Biochemist: The target is the thioredoxin domain of PRX1, a mitochondrial peroxiredoxin from Saccharomyces cerevisiae, and the binder is a nanobody.

Target sequence: LRINSDAPNFDADTTVGKINFYDYLGDSWGVLFSHPADFTPVCTTEVSAFAKLKPEFDKRNVKLIGLSVEDVESHEKWIQDIKEIAKVKNVGFPIIGDTFRNVAFLYDMVDAEGFKNINDGSLKTVRSVFVIDPKKKIRLIFTYPSTVGRNTSEVLRVIDALQL

Starting nanobody: EVQLVESGGGLVQPGRSLTLSCAASGFTVSDRPTGWYRQAPGKQRELVAAIVLDYPFYADSVKGRFTISRDNAKNSIYLQMNSLRPEDTALYYCAASAIRRGVLATYWGQGTQVTVSS

Here is the predicted structure of the unmutated complex.
């Protein structure tokens, strides 16, 4: 995928039910982000930071949506931890259960090391962020390896720059 | 039109084997994630096995007992189920990722019942 290309559209199962990506975004900006695994310290910190900053994304007309390869049941259990850490009553965005890895492959969220470990059930996503404008164009991409946490405030900074 | 047709389900005794088949049309099985899910009564549908970019992977509960395979010439997907247990009883669905009208989605067959009991 390249910046200024169309963001691929998809249907997915999420913590708020089945969605269509474009219908979910509507006329808003979108931030689609992936995490390698539920119930791990770095992923919990990052998703908690997104949840805590949800009002700041709302002010900017930005919808959040998360993704990993765990199922929706795992995400629903994990959300209880995230709510406590972020001190929020609701996470405020869906998390995709991409058990089939179809969205992860569509968005190039798996690195070369992920393929080498596929047979042990370790085909997981890296730490990607896709910033998508209201016309469904990809405007910016972050791709971090599993070992490097993301700065959620940087996502807000780049959105402010893109909206000028 | 994407179509998936499962066959091969049935009643079997514990410890026995069964092979499920899925004939696909409207897309090429080698190009996209394909696999098997199952749903037991009162449970959510769960992944059993899939092939993604020619790499098979399995749920922990079936690893070592089940084998997924693909025949590209017949555009078909198979699930070899060995050492079957009563907890493997479920409706088994063939699944495939496909793009239709510009939208990537997972498509499902109607399911084939597998019942493992004495």
């Amino acid at each position: 995928l390249r910046i200024n290309s169309d963001a691929p559209n998809f249907d997915a199962d999420t913590t708020v039910g089945k969605i269509n990506f474009y219908d979910y975004l509507g006329d808003s900006w979108g931030v689609l982000f992936s995490h390698p695994a539920d119930f791990t310290p770095v992923c919990t910190t990052e998703v908690s930071a997104f949840a805590k900053l949800k009002p700041e994304f709302d002010k900017r007309n930005v919808k959040l949506i998360g993704l990993s390869v765990e199922d929706v049941e795992s995400h629903e259990k994990w959300i209880q931890d995230i709510k406590e850490i972020a001190k929020v009553k609701n996470v405020g965005f869906p998390i995709i259960g991409d058990t089939f890895r179809n969205v992860a492959f569509l968005y190039d969220m798996v690195d070369a090391e992920g393929f080498k470990n596929i047979n042990d059930g370790s085909l997981k996503t890296v730490r990607s962020v896709f910033v998508i404008d209201p016309k469904k164009k990809i405007r910016l991409i972050f791709t971090y390896p599993s070992t490097v946490g993301r700065n959620t405030s940087e996502v807000l900074r780049v959105i402010d720059a893109l909206q000028l | 039109e994407v179509q998936l047709v499962e066959s091969g389900g049935g009643l079997v005794q514990p410890g026995r084997s069964l092979t499920l088949s899925c004939a696909a049309s409207g897309f090429t099985v080698s190009d996209r994630p394909t696999g098997w899910y199952r749903q037991a009564p009162g449970k959510q549908r769960e992944l059993v096995a899939a092939i993604v970019l020619d790499y098979p992977f399995y749920a922990d509960s079936v690893k070592g007992r089940f084998t997924i395979s693909r025949d590209n010439a017949k555009n078909s997907i198979y699930l070899q189920m060995n050492s079957l247990r009563p907890e493997d009883t479920a409706l088994y669905y063939c699944a495939a990722s496909a793009i239709r009208r510009g939208v990537l989605a997972t498509y499902w067959g109607q399911g084939t019942q597998v019942t493992v009991s004495s």

Where is the site?

Structural biologist: Every structure and binding change here is computed, not measured at the bench. Numbering is sequential along each chain, with no antibody scheme. The starting nanobody covers target T99 to L106, with CDR and framework residues surrounding target F100. CDR2 reaches target F115 and I118, while CDR3 runs along the target strand from N9 to D11.

Biochemist: The first trial is T106I in CDR3, where threonine touches target F100 and hydrogen-bonds to N102. Is that favourable?

Structural biologist: Yes, it is predicted to be favourable, and it becomes the incumbent, the design we build on. Isoleucine contacts both target residues without the hydrogen bond, and binder L47 now reaches F100. Nonpolar packing probably outweighs the lost bond.

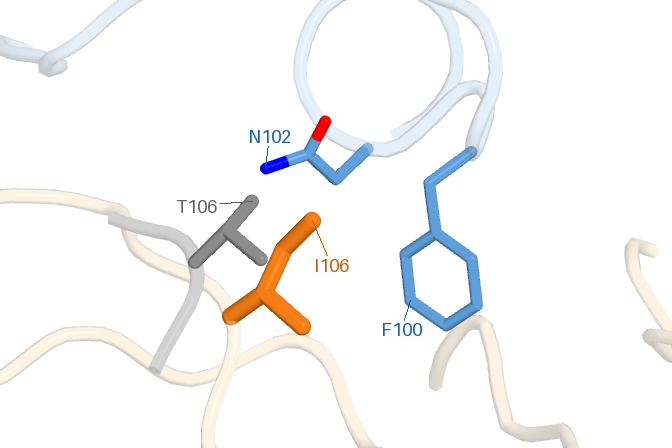
T106I beside target F100 and N102, with the old side chain gray, the new one orange and target residues blue. Only one of the repeated predictions is pictured each time, with dashes for its possible hydrogen bonds; the text follows the consensus of the predictions, so the two can differ.

Biochemist: In P33I/V52I, the CDR1 proline touches target F100 and F105, and the CDR2 valine touches L123. Does the pair help, hurt or do neither?

Structural biologist: It helps slightly in the prediction, and both changes stay. Binder I33 adds target N102, I52 meets target F105, and binder Y37 gains hydrogen bonds to target T99 and the F100 backbone. The pair may fit more snugly.

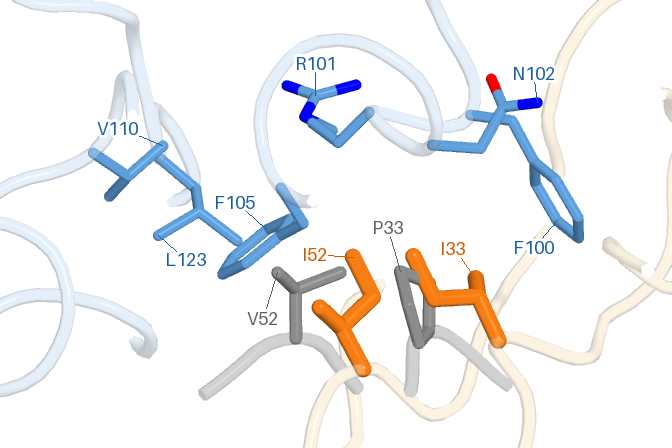
P33I/V52I with target F100, N102, F105 and L123.

Biochemist: Would I106K, replacing the isoleucine against target F100 and N102, tighten or loosen the grip?

Structural biologist: Loosen it greatly, by prediction. No reliable binding arrangement emerges, probably because burying a charge beside a phenyl ring is costly.

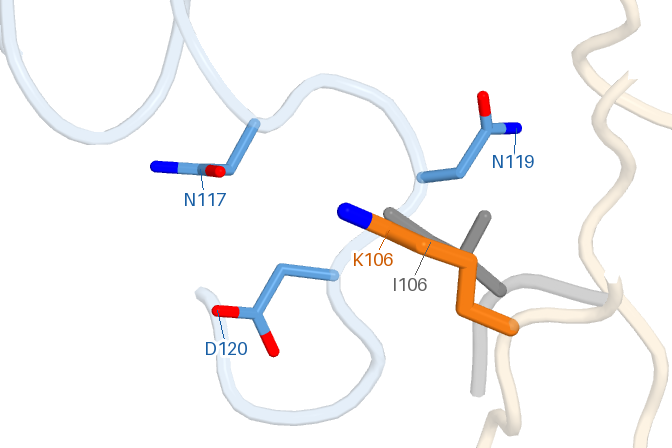
I106K with target N117, N119 and D120, the old binder overlaid on the new pose.

Biochemist: S97A/I106L alters two CDR3 residues touching target F100 and N102. Is the binder likely to be stickier?

Structural biologist: No, it is predicted to be less sticky. Both replacements keep those partners, and new contacts appear elsewhere, so the contacts don't explain the decline.

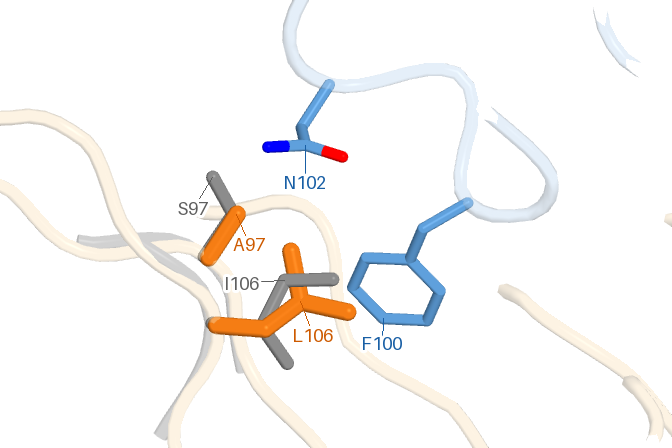
S97A/I106L with target F100 and N102.

Biochemist: Should I prioritize F57I/G102Y? CDR2's F57 lies against target R101, I118, G121 and L123, while CDR3's G102 grazes N9.

Structural biologist: No, predicted binding falls steeply, leaving the nanobody's placement uncertain. Losing either the aromatic ring or glycine's backbone freedom could be responsible.

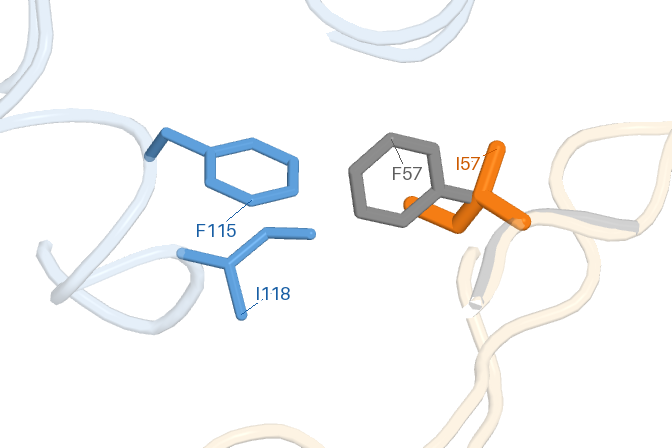
F57I with target F115 and I118, the old binder overlaid on the new pose.

Biochemist: In CDR1, I33 contacts target F100, N102 and F105, and G35 just brushes F100. After I33Y/G35Y, is binding more or less avid?

Structural biologist: Far less avid, as modelled, with no convincing complex. Two tyrosines probably crowd the space that target F100 occupies.

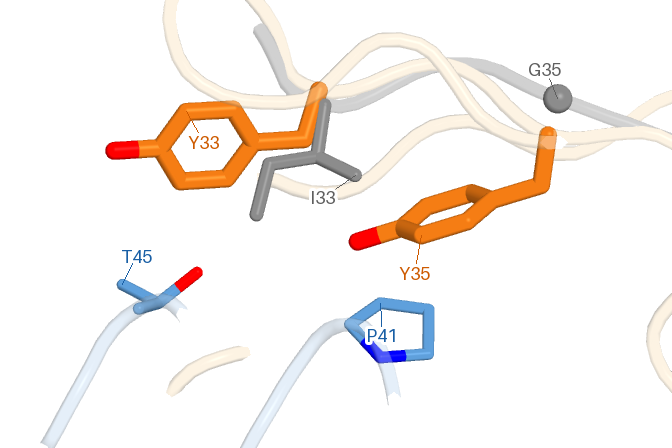
I33Y/G35Y with target P41 and T45, the old binder overlaid on the new pose.

Biochemist: Is I33P favourable, returning proline to that spot beside target F100, N102 and F105?

Structural biologist: No, it is predicted to be strongly unfavourable. Proline keeps only target F100, and binder Y37 loses its bond to that residue's backbone. With binder I52 present, isoleucine's reach at 33 seems important, even though the two together bring only a slight gain.

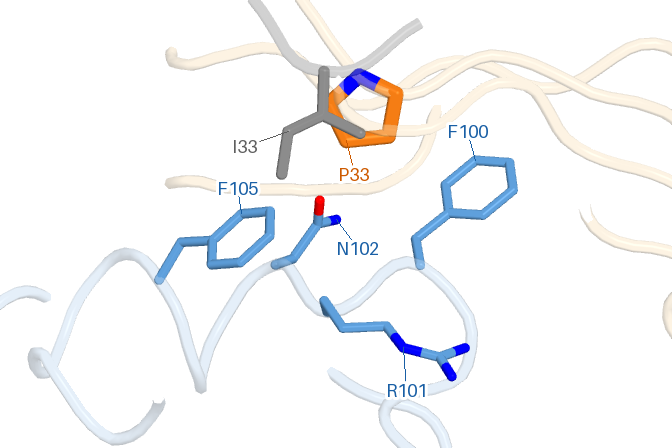
I33P with target F100, R101, N102 and F105.

Biochemist: How do you rate G35I alone, at the glycine skimming target F100?

Structural biologist: It hurts badly in the prediction, and no dependable pose remains. As with the tyrosine pair, I suspect there is no room for bulk here.

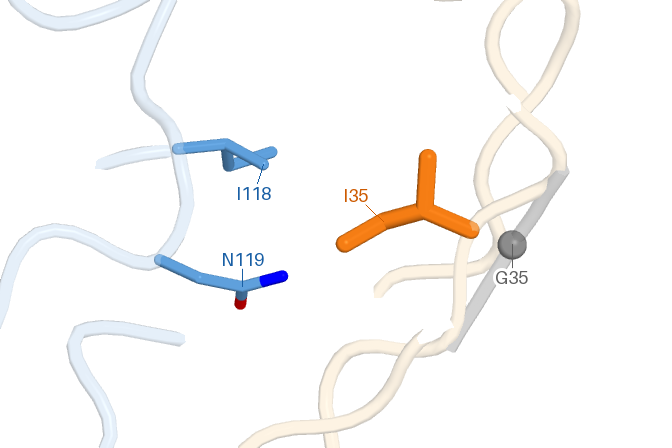
G35I with target I118 and N119, the old binder overlaid on the new pose.

Biochemist: A95, at the base of CDR3, rests against target F100. Would A95L tighten or loosen the hold?

Structural biologist: The computed hold loosens sharply. Leucine still touches target F100, but binder Y37 loses both its packing and its hydrogen bond there. The larger side chain may wedge them apart.

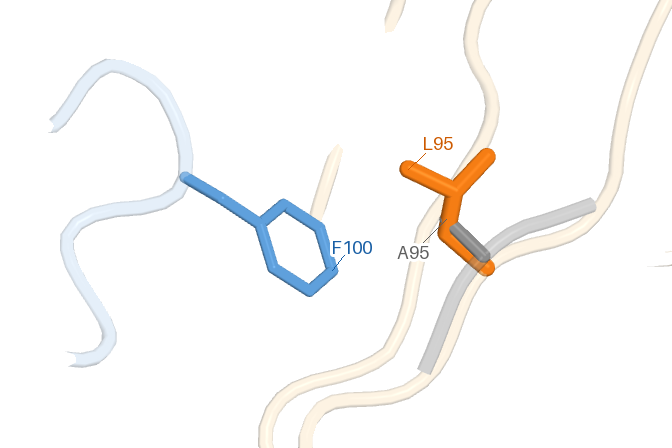
A95L with target F100.

Biochemist: F57Q/A96F replaces the ring against target R101, I118, G121 and L123, plus a CDR3 alanine that scarcely meets F100. Is that stickier?

Structural biologist: No, much less sticky by prediction, with no trustworthy pose. Lost hydrophobic surface or added bulk could each explain it.

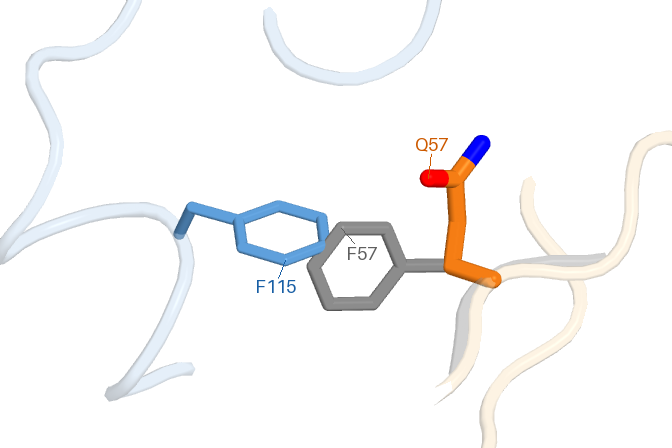
F57Q with target F115, the old binder overlaid on the new pose.

Biochemist: Does I33H/A95Y deserve priority? Both old residues touch target F100, and the isoleucine also meets N102 and F105.

Structural biologist: No, expected binding drops heavily, and the binder has no clear placement. Tyrosine may overfill position 95, as leucine seems to, though histidine could contribute.

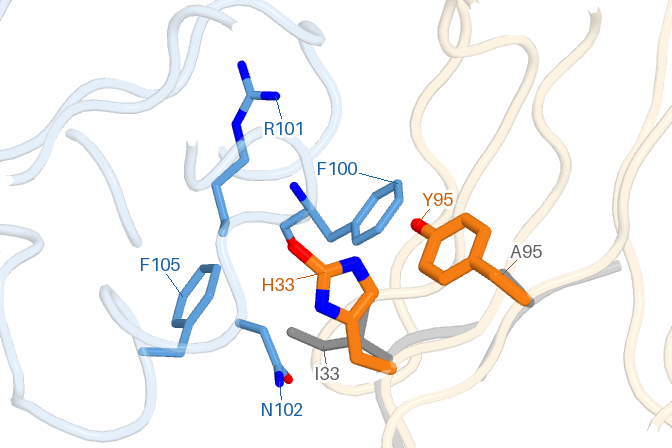
I33H/A95Y with target F100, R101, N102 and F105.

Biochemist: Binder I52 contacts target F105, and binder A96 grazes F100. Does I52W/A96I bind more or less avidly?

Structural biologist: Apparently neither; predicted binding is about the same, so the incumbent stays. Tryptophan adds target F115, while binder L53 loses both F105 and F115. One neighbour may simply take over the other's job.

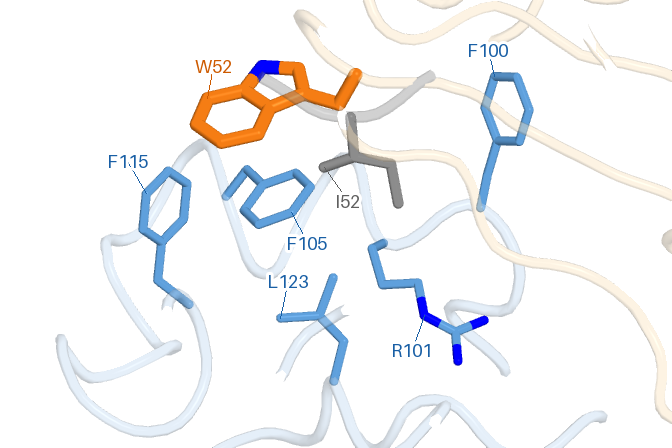
I52W with target F100, F105, F115 and L123.

Biochemist: Is L53R/F57I favourable? In CDR2, the leucine touches target F105 and F115, and the phenylalanine R101, I118, G121 and L123.

Structural biologist: Yes, slightly, according to the prediction, and the pair joins the incumbent. Arginine keeps both aromatic partners, plausibly through its long hydrocarbon stem, while isoleucine retains target R101 and L123. The contacts don't explain the gain. Tolerance of F57I here casts suspicion on G102Y in the earlier pair, unless the arginine compensates.

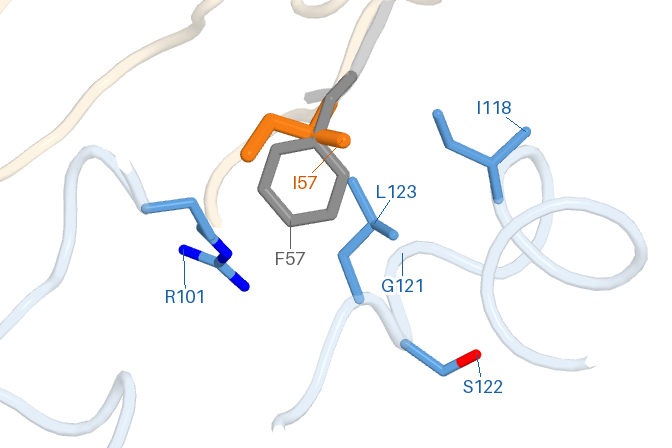
F57I with target R101, I118, G121 and L123.

Biochemist: A98L changes a CDR3 residue with no consistent target contact. Helpful, harmful or neutral?

Structural biologist: Helpful, as computed, and it is carried forward. Leucine has no lasting contact either, but binder S97 now touches and hydrogen-bonds to target N102, and binder L104 meets target V103. The effect may be indirect, through the loop's shape.

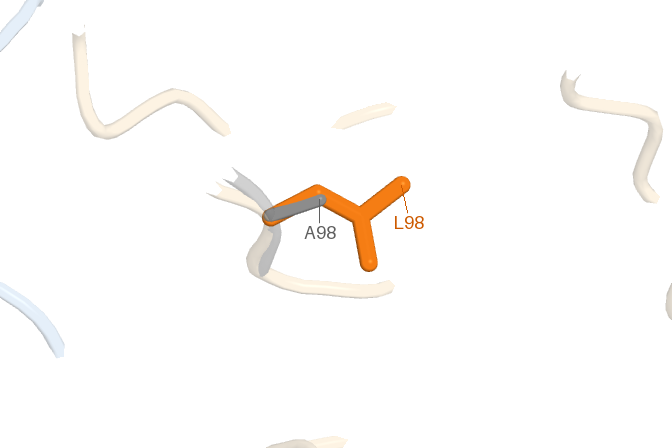
A98L, with no target residue near enough to draw.

Biochemist: Binder V103 touches target N9 and F10. Binder L104 pairs its backbone with target N9 and D11 and contacts target F10, N102, V103 and L106. Would V103I/L104S tighten or loosen the grip?

Structural biologist: Likely neither, by prediction, so the incumbent stands. Isoleucine keeps valine's partners, while serine retains the backbone bonds but packs only against target F10. Backbone pairing may matter more here than leucine's side chain.

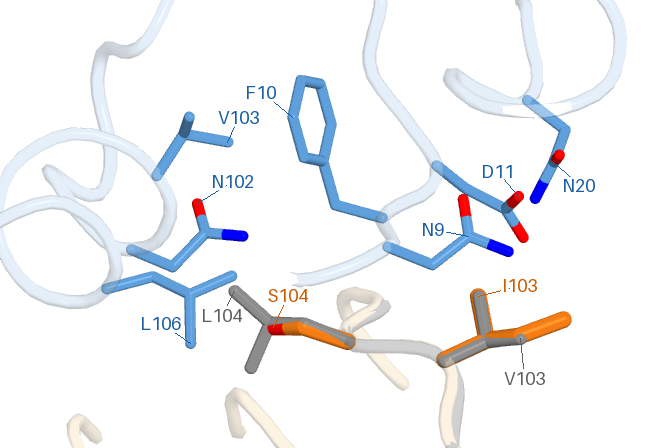
V103I/L104S with target N9, F10, D11 and N102.

Biochemist: In CDR1, R32 has no regular target partner, while I33 touches target F100 and N102. Is R32N/I33P likely to be stickier?

Structural biologist: No, it is modelled as far less sticky. Asparagine also lacks a steady partner, proline loses target N102, and binder I52 and I57 lose target R101. Proline is the likely cause, given its effect alone.

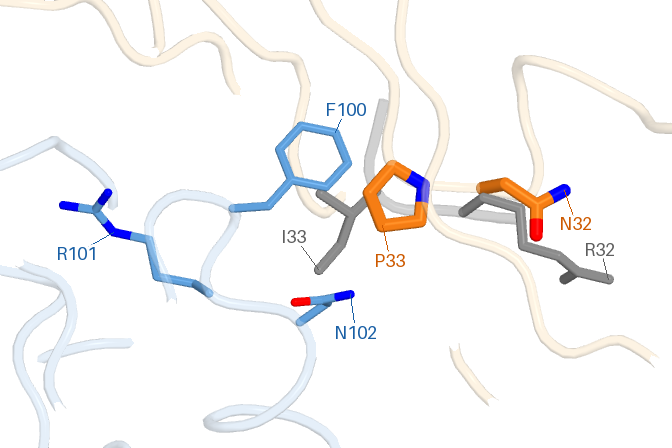
R32N/I33P with target F100, R101 and N102.

Biochemist: Should I prioritize I33W/L104Q? It replaces that same isoleucine on target F100 and N102, and the leucine along target N9 to D11.

Structural biologist: No, predicted binding plunges, with no credible complex. Since binder position 104 accepts serine in another pair, I suspect tryptophan's bulk, but neither change is isolated.

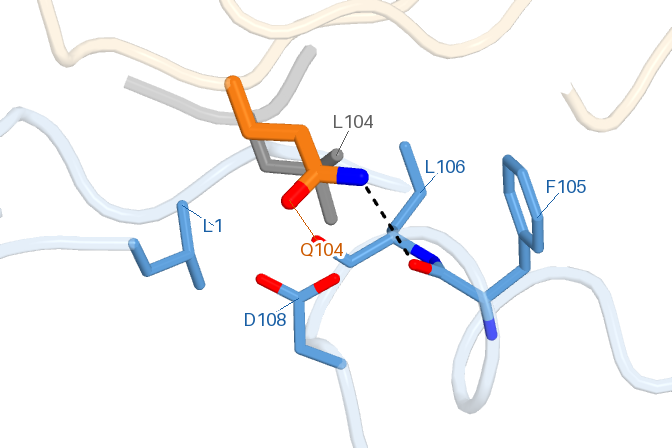
L104Q with target L1, F105, L106 and D108, the old binder overlaid on the new pose.

Biochemist: CDR1's T34 hardly reaches target F100. After T34W, is binding more or less avid?

Structural biologist: Less avid, the prediction suggests. Tryptophan also only grazes target F100. Binder L47 and L104 lose target T99 and V103 respectively, while other contacts form, so the bulk may shift the surrounding surface.

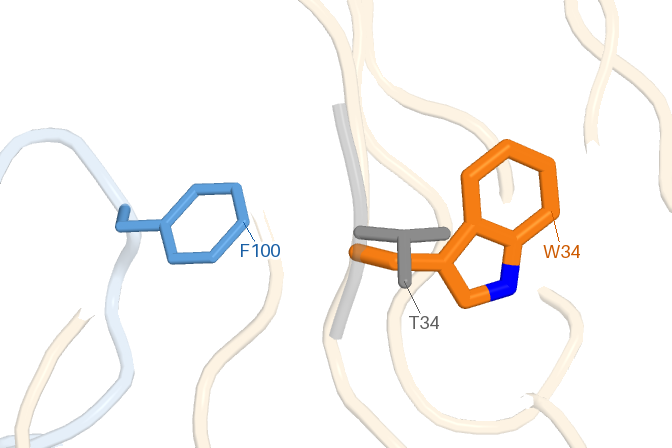
T34W with target F100.

Biochemist: Is I52A/V103N favourable? The binder's isoleucine meets target R101, F105 and L123, and its valine meets N9 and F10.

Structural biologist: No, it is computed to be highly unfavourable, with no well-defined pose. Removing nonpolar surface from two patches probably costs too much, though their shares are unknown.

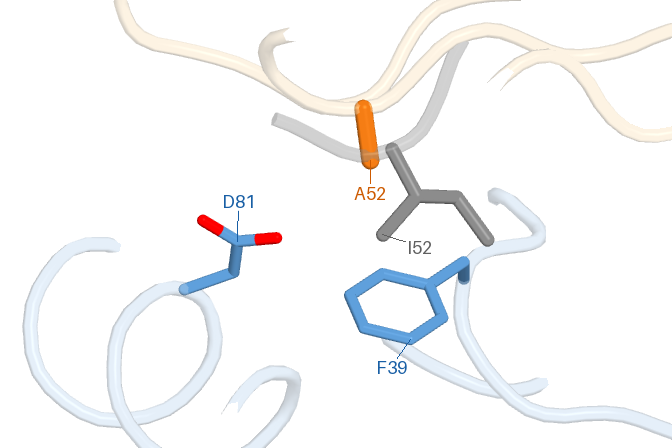
I52A with target F39 and D81, the old binder overlaid on the new pose.

Biochemist: Which design is best overall?

Structural biologist: The incumbent carrying P33I/V52I/L53R/F57I/A98L/T106I, which is predicted to bind far better than the start and has a confidently modelled interface.

Final sequence: EVQLVESGGGLVQPGRSLTLSCAASGFTVSDRITGWYRQAPGKQRELVAAIIRDYPIYADSVKGRFTISRDNAKNSIYLQMNSLRPEDTALYYCAASLIRRGVLAIYWGQGTQVTVSS

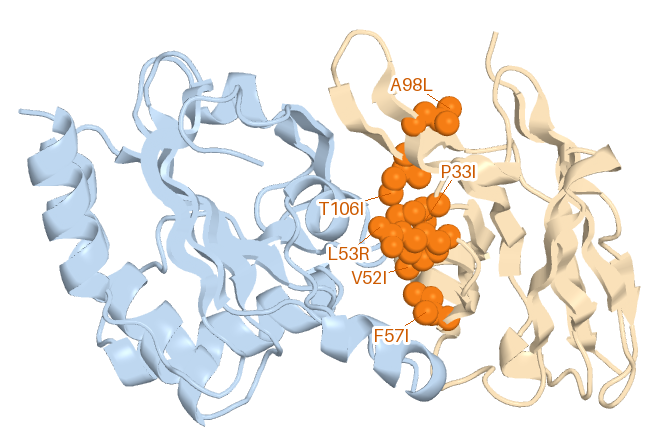
The whole final complex, with the target pale blue, the binder pale orange and side chains that differ from the start as orange spheres.

Biochemist: What does this target want from a binder?

Structural biologist: The predictions favour a fitted, mostly nonpolar pocket around target F100, formed by binder I33, Y37, L47, A50, A95, S97 and I106. Isoleucine suits 33 and 106, while 35 and 95 do best left small. Binder Y37 and S97 supply hydroxyls for hydrogen bonds, the first to target T99 and the F100 backbone, the second to N102.

Around that pocket, they favour a sizeable hydrophobic residue at binder 52 against target F105, with 53, 55 and 57 covering target F115, I118 and R101. In CDR3, they favour a branched nonpolar residue at 103, backbone pairing from 104 to target N9 and D11, and leucine at 98, despite its lack of steady contact.

They argue against lysine at binder 106, proline at 33 alongside I52, and bulk at 34, 35 or 95. Aromatic residues at 33 also look risky, although each appears only together with another change.